# Minibinder design against ComGF

The target is the competence type IV pilus minor pilin ComGF from Bombilactobacillus.

Target sequence: MTLSAISLLLTTFRQNKNRLFYNDSNWNIAMLRLEKMTADSKLITADSQSVTFETGSNSKFPYKRYRLQIYRNMLRVTGIDGGHMPILIHQQHLKLVPTNQSVKIETTDLLSRKWEYYLDFQ

Starting binder: NRRFRALRVLRRLFRNAVKRGMTPEERILAMIYLLLLLAYSDDFEEPDPEDFDSPASLDAFAAAA

Computed backbone of the complex, before any changes:
């Protein structure tokens, strides 16, 4: 039953992909990347345009500072020495809402669907 | 702990699917989709600063957005 059911679900997924999940993989992958990057990080400063965080002692590159920021229709991470890592692109609107030790990321995609995610810091 | 964080992340990602007013059948599809995505997500590794693009590439990428 499991292989036949999985095949049917994958076929149904392909048939419904644009209606249900358009850009979903981009948004979900973006949040997964941010979760990995910030898992051992503390919040330094934050406002509606950018969030500065510092990696912790258990990170691959400890005690480094990065900015999570909105640039036009893009959410990106930049380093102190420059550089540019796009996280989420092609959005209509992006908003950062700092709250205590977290940041809410809000966006509206090209289908006018709204997305939100809470990203926690140490 | 990777297991507890993965469950927290799954829960948070699934919340957006529920908020969009999906039917019960659509929610099952969304959960399966998220589980498959998490199963393929080997890129939980931290970004490498050496992988950041040069400053000259920032304007090219921003123009494409």
């Amino acid at each position: 039953m499991t292989l036949s059911a999985i095949s049917l679900l994958l076929t149904t997924f392909r048939q419904n992909k644009n209606r249900l999940f358009y850009n979903d993989s981009n948004w979900n992958i973006a949040m997964l990347r941010l979760e990995k990057m910030t898992a051992d990080s503390k919040l330094i400063t934050a406002d509606s345009q950018s969030v500065t965080f510092e990696t912790g002692s258990n990170s691959k590159f400890p005690y480094k500072r990065y900015r999570l920021q909105i640039y036009r229709n893009m959410l990106r991470v930049t380093g102190i020495d420059g550089g540019h890592m796009p996280i989420l692109i092609h959005q209509q609107h992006l908003k950062l809402v700092p709250t205590n030790q977290s940041v809410k990321i809000e966006t509206t995609d090209l289908l006018s669907r709204k997305w939100e995610y809470y990203l926690d810091f140490q | 702990n990777r297991r507890f964080r993965a469950l927290r992340v799954l829960r948070r990602l699934f919340r957006n699917a529920v908020k969009r007013g999906m039917t019960p059948e659509e929610r099952i599809l969304a959960m399966i989709y998220l589980l498959l995505l998490l199963a393929y997500s080997d890129d939980f590794e931290e970004p490498d600063p050496e992988d950041f693009d040069s400053p000259a590439s920032l304007d090219a990428f921003a123009a494409a957005a």

All structures and binding outcomes here came from prediction, not measurement.

## 1. N16L

The N16L mutant's predicted affinity for the target decreased. In the binder's first helix, Asn16 had rested against target Trp115 and hydrogen-bonded to the backbone of Glu116. Leucine cannot make that side-chain bond, which may explain why the mutant could not be placed reliably.

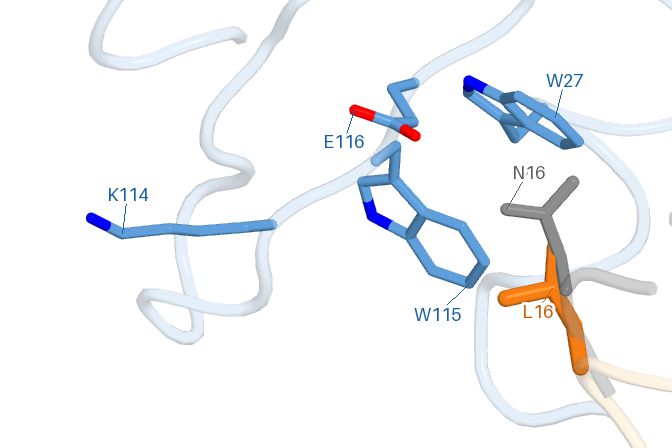
N16L near target Trp115 and Glu116, with the old side chain gray, the new one orange and target residues blue. Each close-up shows one of several predicted models, with close polar atoms joined by dashes; the text follows the consensus of the predictions, so the two can differ.

## 2. A62F

At a first look, A62F seemed binding-neutral in the prediction. Ala62, in the third helix, had only grazed target Arg72 and Met74. The larger phenylalanine still just brushed Arg72, apparently finding no pocket to fill, and was not kept.

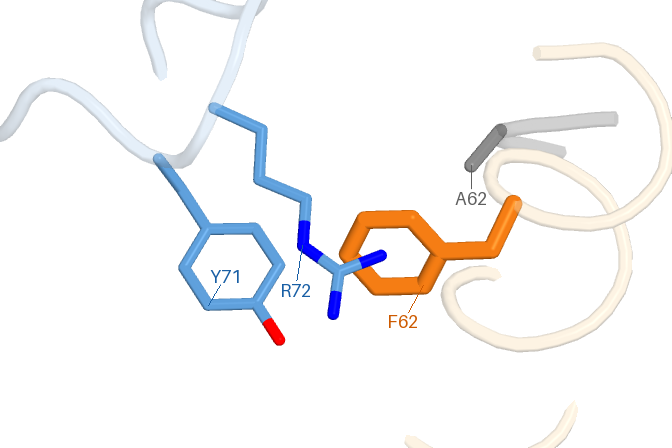
A62F near target Tyr71 and Arg72, with the old binder overlaid on the new pose.

## 3. K19R

Against the target, K19R was predicted to perform worse than the best design so far. Lys19, in the first helix, had formed a salt bridge with target Glu116. Arginine retains the charge, yet the mutant's placement was uncertain, and the contacts did not explain why.

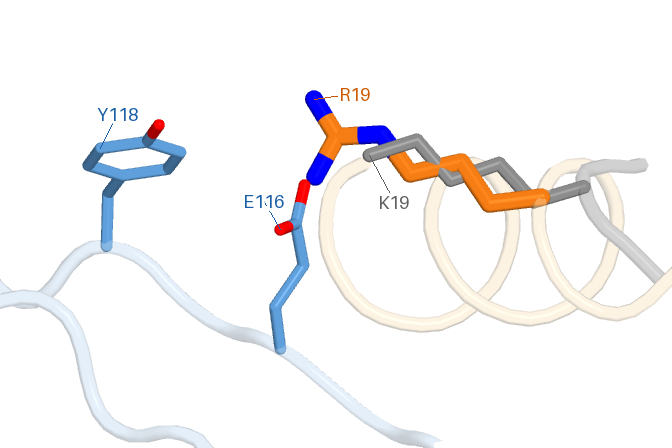
K19R near target Glu116 and Tyr118, with the mutant overlaid on the earlier pose.

## 4. L58Y/F61L

For L58Y/F61L, the model expected binding to fall. In the third helix, Leu58 had touched target His84, and Phe61 had lain against Met74, Pro86 and Ile89. No dependable complex emerged. Either a bulkier residue 58 or a smaller residue 61 could have spoiled the fit.

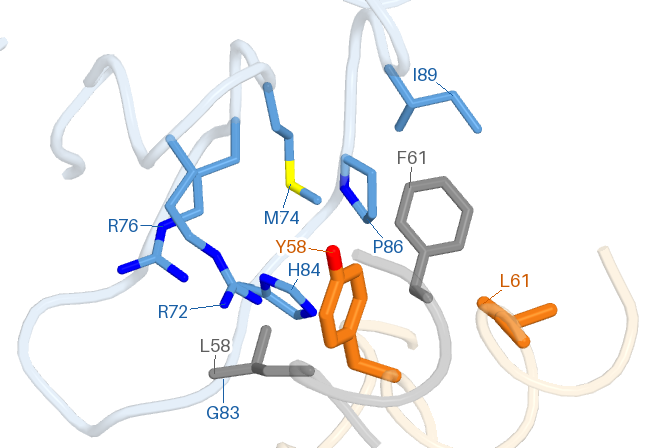
L58Y/F61L near target Met74, His84, Pro86 and Ile89.

## 5. R15K/L36V/L38P

R15K/L36V/L38P in the binder was expected to lower affinity. Arg15 had skimmed target Glu116, Leu36 had no consistent partner, and Leu38 had contacted target Leu32. The model could not settle on a binding mode. Proline may have distorted the second helix, although it was not tested alone.

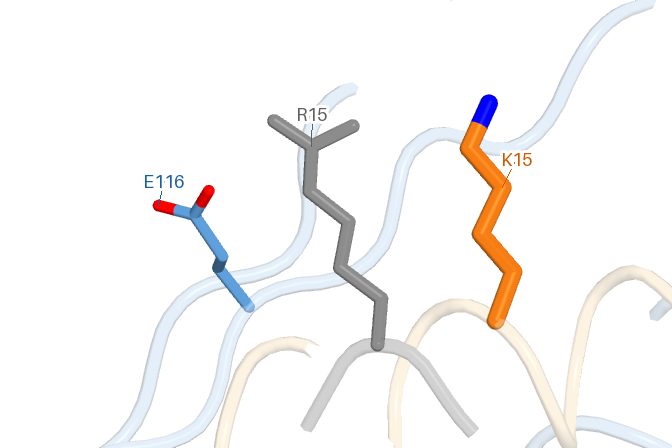
R15K near target Glu116.

## 6. E26M/P49Y

With E26M/P49Y applied, predicted binding was reduced. Glu26, in the second helix, had leaned on target Leu20, while Pro49, in the long loop after it, had sat against target Phe61 and Tyr66. The mutant docked ambiguously. Losing proline's rigidity may have loosened the loop, but either change could have been responsible.

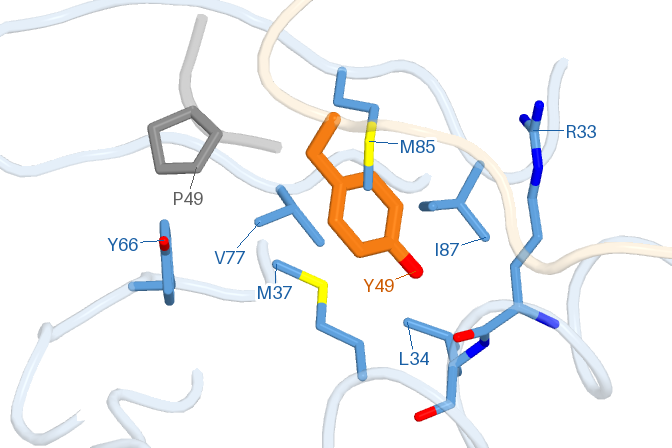
P49Y near target Tyr66, Val77 and Met85, with the mutant overlaid on the earlier pose.

## 7. S41V/E46D

The S41V/E46D mutant's predicted affinity increased. Ser41, in the second helix, had hardly reached target Leu32. Valine nestled against Ile29, Leu32 and Arg33, and its backbone hydrogen-bonded to Lys36.

In the binder's loop, Glu46 had contacted target Lys60. The shorter aspartate formed a salt bridge with Arg33, touched Met37 and Met85, and bonded to Lys60 through its own backbone. Added nonpolar contact and charge pairing could both have helped, and both changes were carried forward.

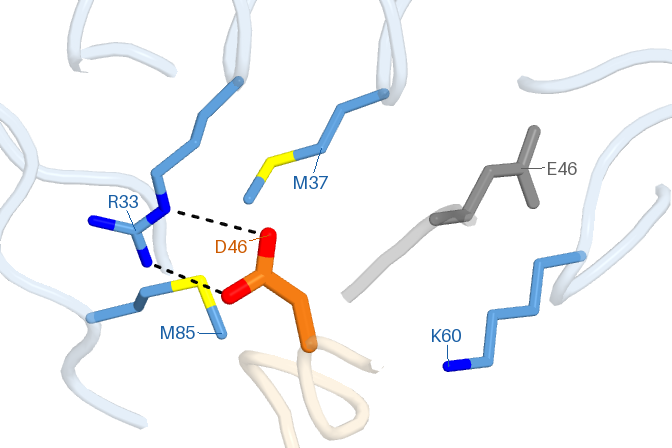
E46D near target Arg33, Met37, Lys60 and Met85, with the old binder overlaid on the new pose.

## 8. Y33D

On a quick assessment, Y33D was predicted to hurt binding badly. Tyr33, in the second helix, had lain against target Phe13 and Phe21 and hydrogen-bonded to Ser25 and Asn28. Aspartate left no trustworthy pose, probably because a short, charged side chain cannot replace a ring on this aromatic patch.

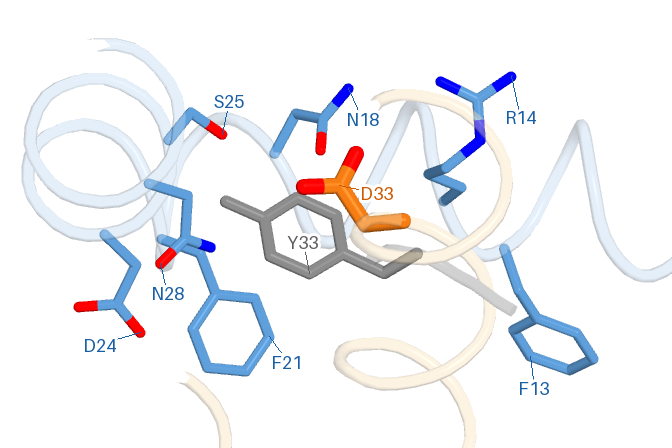
Y33D near target Phe13, Phe21, Ser25 and Asn28.

## 9. V9T/Y33T/L58M

Against the target, V9T/Y33T/L58M fared far worse in the prediction than the best design so far. Val9, in the first helix, had touched target Glu35, while Leu58 no longer had a regular partner. The complex was again uncertain. Losing the Tyr33 ring was the likeliest cause, given the Y33D result, and an uncharged replacement did not rescue this combination.

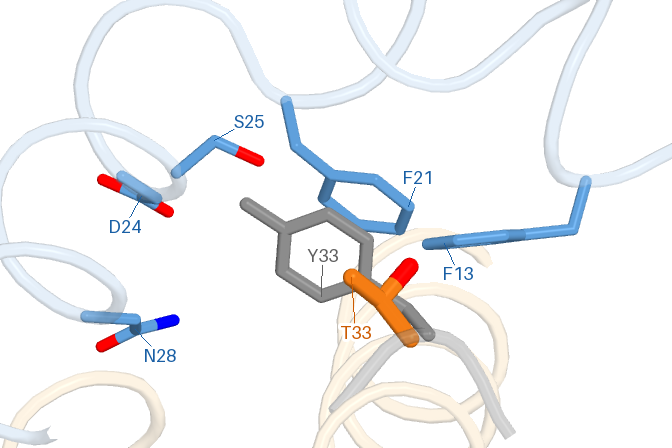
Y33T near target Phe13, Phe21, Ser25 and Asn28.

## 10. L36W

For L36W, the model expected binding to fall. By now, Leu36 in the second helix rested on target Phe13. Tryptophan made no lasting contact, and the salt bridge from binder Lys19 to target Asp24 also disappeared. The bulky ring seemed to give up an interaction without supplying another.

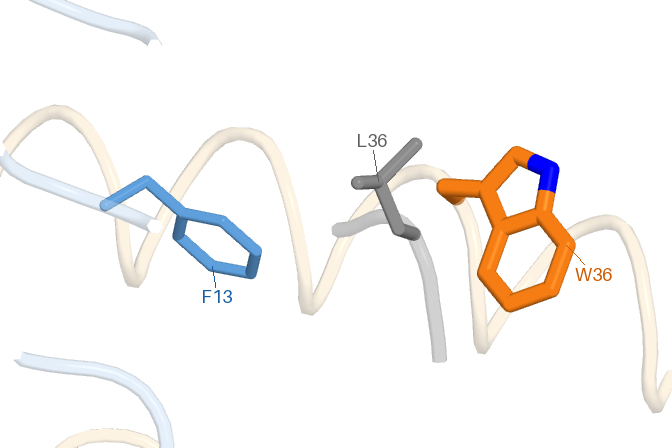
L36W near target Phe13.

## 11. P47V

P47V in the binder was expected to lower affinity sharply. Pro47, in the long loop, had sat against target Met85. Valine is also nonpolar, yet no convincing pose was found, suggesting that proline's hold on the loop's shape mattered.

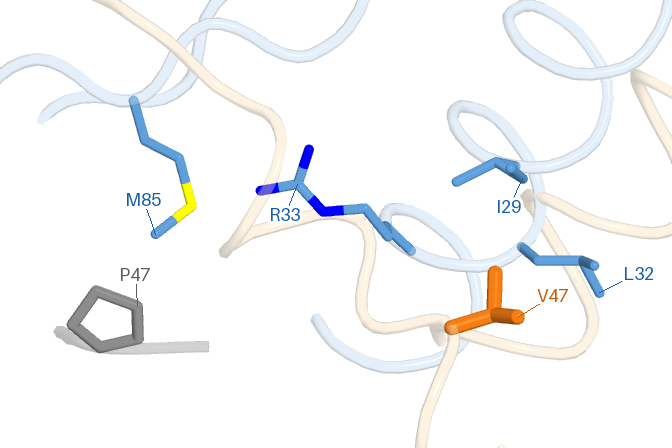
P47V near target Arg33 and Met85, with the mutant overlaid on the earlier pose.

## 12. A17Y/E50A/L58M

With A17Y/E50A/L58M applied, predicted binding was greatly enhanced. Ala17, in the first helix, had made no stable contact. Tyrosine reached target Phe21, Asp24 and Trp115 and hydrogen-bonded to Asp24 and Asn28, its ring and hydroxyl suiting this mixed aromatic and polar surface. Nearby, binder Arg15 and Lys19 paired with target Glu116.

E50A removed a loop salt bridge to target Lys64, and residue 58 remained without a steady partner. Tyr17 was therefore the most plausible source of the gain, though it was never isolated. All three changes were kept.

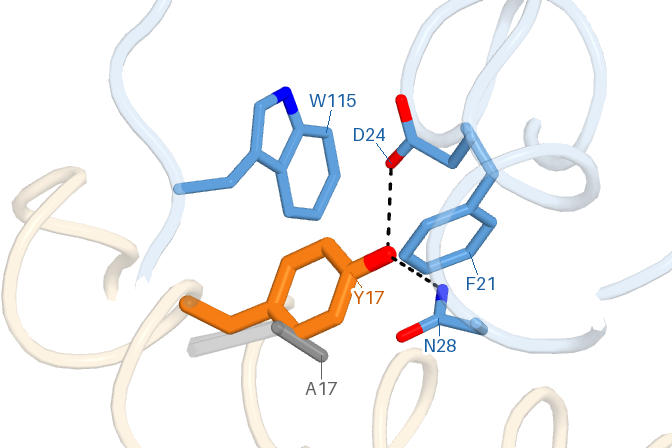
A17Y near target Phe21, Asp24, Asn28 and Trp115.

## 13. F44E

The F44E mutant's predicted affinity increased. In the best design so far, Phe44 in the long loop only brushed target Lys36. Glutamate formed a salt bridge with Arg33 and a backbone hydrogen bond to Lys36, while binder Asp46 also paired with Lys36. An acid evidently suited this basic patch better than an underused ring, and the change was kept.

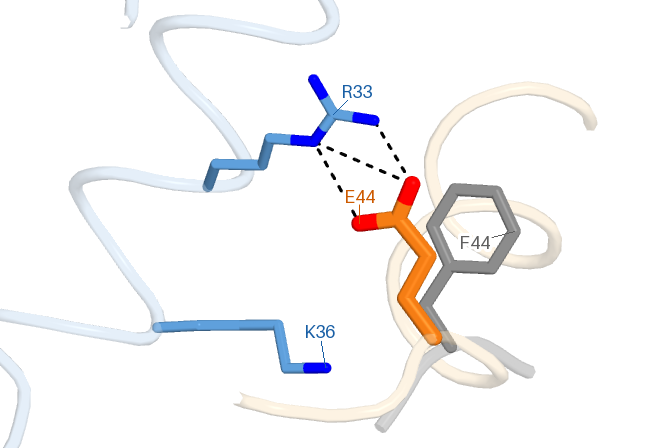
F44E near target Arg33 and Lys36.

## 14. S54E/A64R

At first pass, S54E/A64R looked binding-neutral in the model. Ser54, in the loop, had grazed target His84, whereas glutamate rested on it and hydrogen-bonded to Tyr71. In the third helix, A64R lost a faint contact with target His90. The new contacts brought no clear net benefit, and neither change was retained.

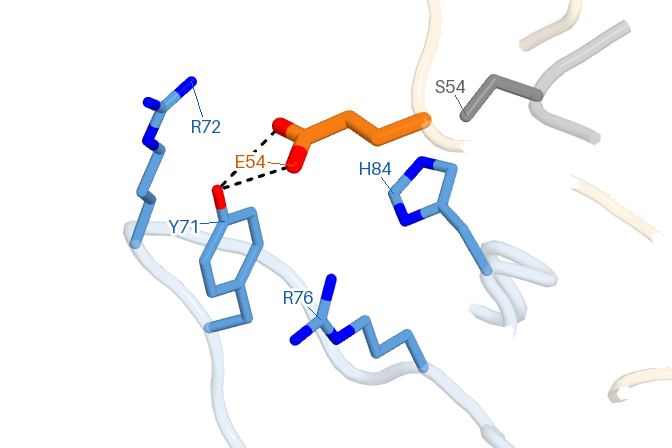
S54E near target Tyr71, Arg76 and His84, with the old binder overlaid on the new pose.

## 15. V9T/Y33D/S54E

Against the target, V9T/Y33D/S54E was predicted to do worse than the best design so far. Thr9 only skimmed target Glu35, which valine had pressed against, and Glu54 gained a salt bridge with target Arg76. This time the Asp33 mutant held a pose, with the aspartate touching target Phe13 and pairing with Lys17. However, it lost tyrosine's contacts with Phe21, Asp24 and Ser25, and the new salt bridges apparently did not compensate.

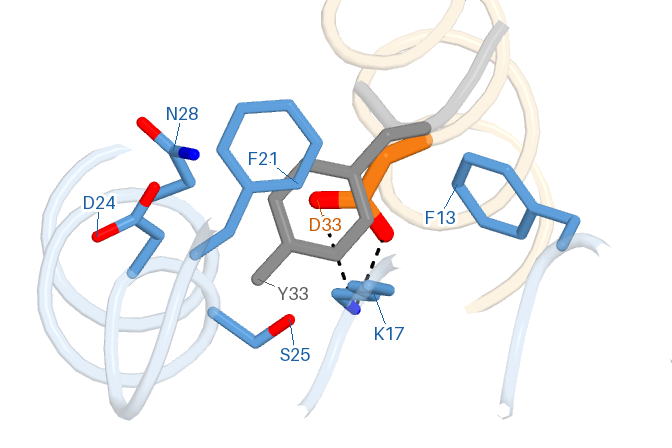
Y33D near target Phe13, Lys17, Phe21, Asp24 and Ser25.

## 16. V9T/L36E/S54E

For V9T/L36E/S54E, the model expected binding to hold. Thr9 again made only light contact, and Glu54 again paired with target Arg76. Glu36 traded leucine's contact with target Phe13 for a salt bridge to Lys17, a replacement that tryptophan had not offered. Since V9T and S54E were tolerated here, Y33D probably caused the previous mutant's decline. None of these changes was kept.

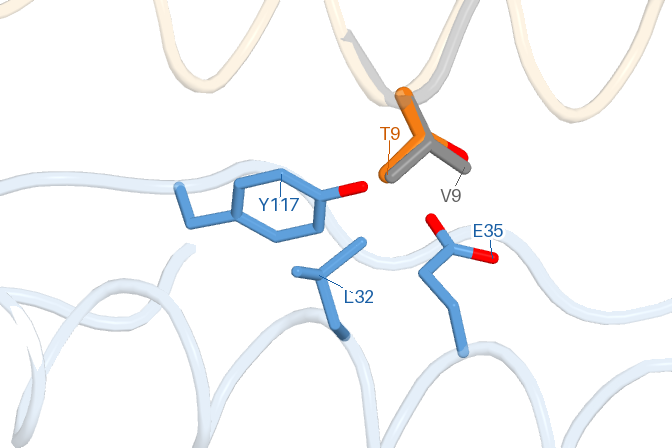
V9T near target Leu32, Glu35 and Tyr117.

## 17. L34F/E45P/M58L

L34F/E45P/M58L in the binder was expected to lower affinity substantially. Leu34, in the second helix, had fitted against target Asn28, which phenylalanine scarcely touched. Proline removed the salt bridge from loop residue Glu45 to target Lys60, and binder Arg20 lost its pairing with target Asp24. Restoring Leu58 regained contact with target His84, but apparently too little to offset these losses. The changes could not be weighed separately.

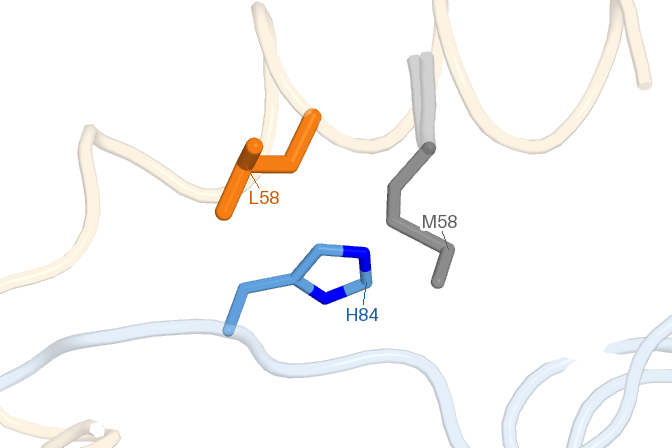
M58L near target His84, with the old binder overlaid on the new pose.

## The best design and what the target wants

The best design came from mutant 13 and carried A17Y/S41V/F44E/E46D/E50A/L58M. It had a confidently modelled interface and far better predicted binding than the start.

Final binder: NRRFRALRVLRRLFRNYVKRGMTPEERILAMIYLLLLLAYVDDEEDPDPADFDSPASMDAFAAAA

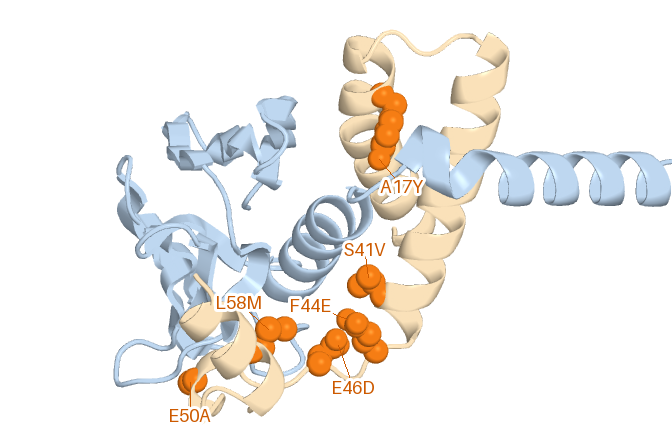
The final complex, with the target pale blue, the binder pale orange and side chains that differ from the start shown as orange spheres.

The predictions favored tyrosines at binder positions 17 and 33, covering target Phe13, Phe21 and Trp115 and hydrogen-bonding to Asp24, Ser25 and Asn28. Beside them, aliphatic Leu13, Leu37, Leu38 and Val41 covered the target helix around Ile29 and Leu32. In the binder's first helix, the preferred design kept Asn16 for the backbone of target Glu116, and basic residues at 12, 15, 19 and 20 for target Asp120, Glu116 and Asp24.

In the long loop, the model favored acids at 44 to 46, facing target Arg33, Lys36 and Lys60, and proline at 47 against Met85. It disfavored small polar residues at 33, leucine at 16, arginine at 19, tryptophan at 36 and valine at 47. Prolines at 38 or 45 and tyrosine at 49 also fared poorly, though only in combinations. Changes at binder positions 54, 62 and 64 brought no clear predicted gain.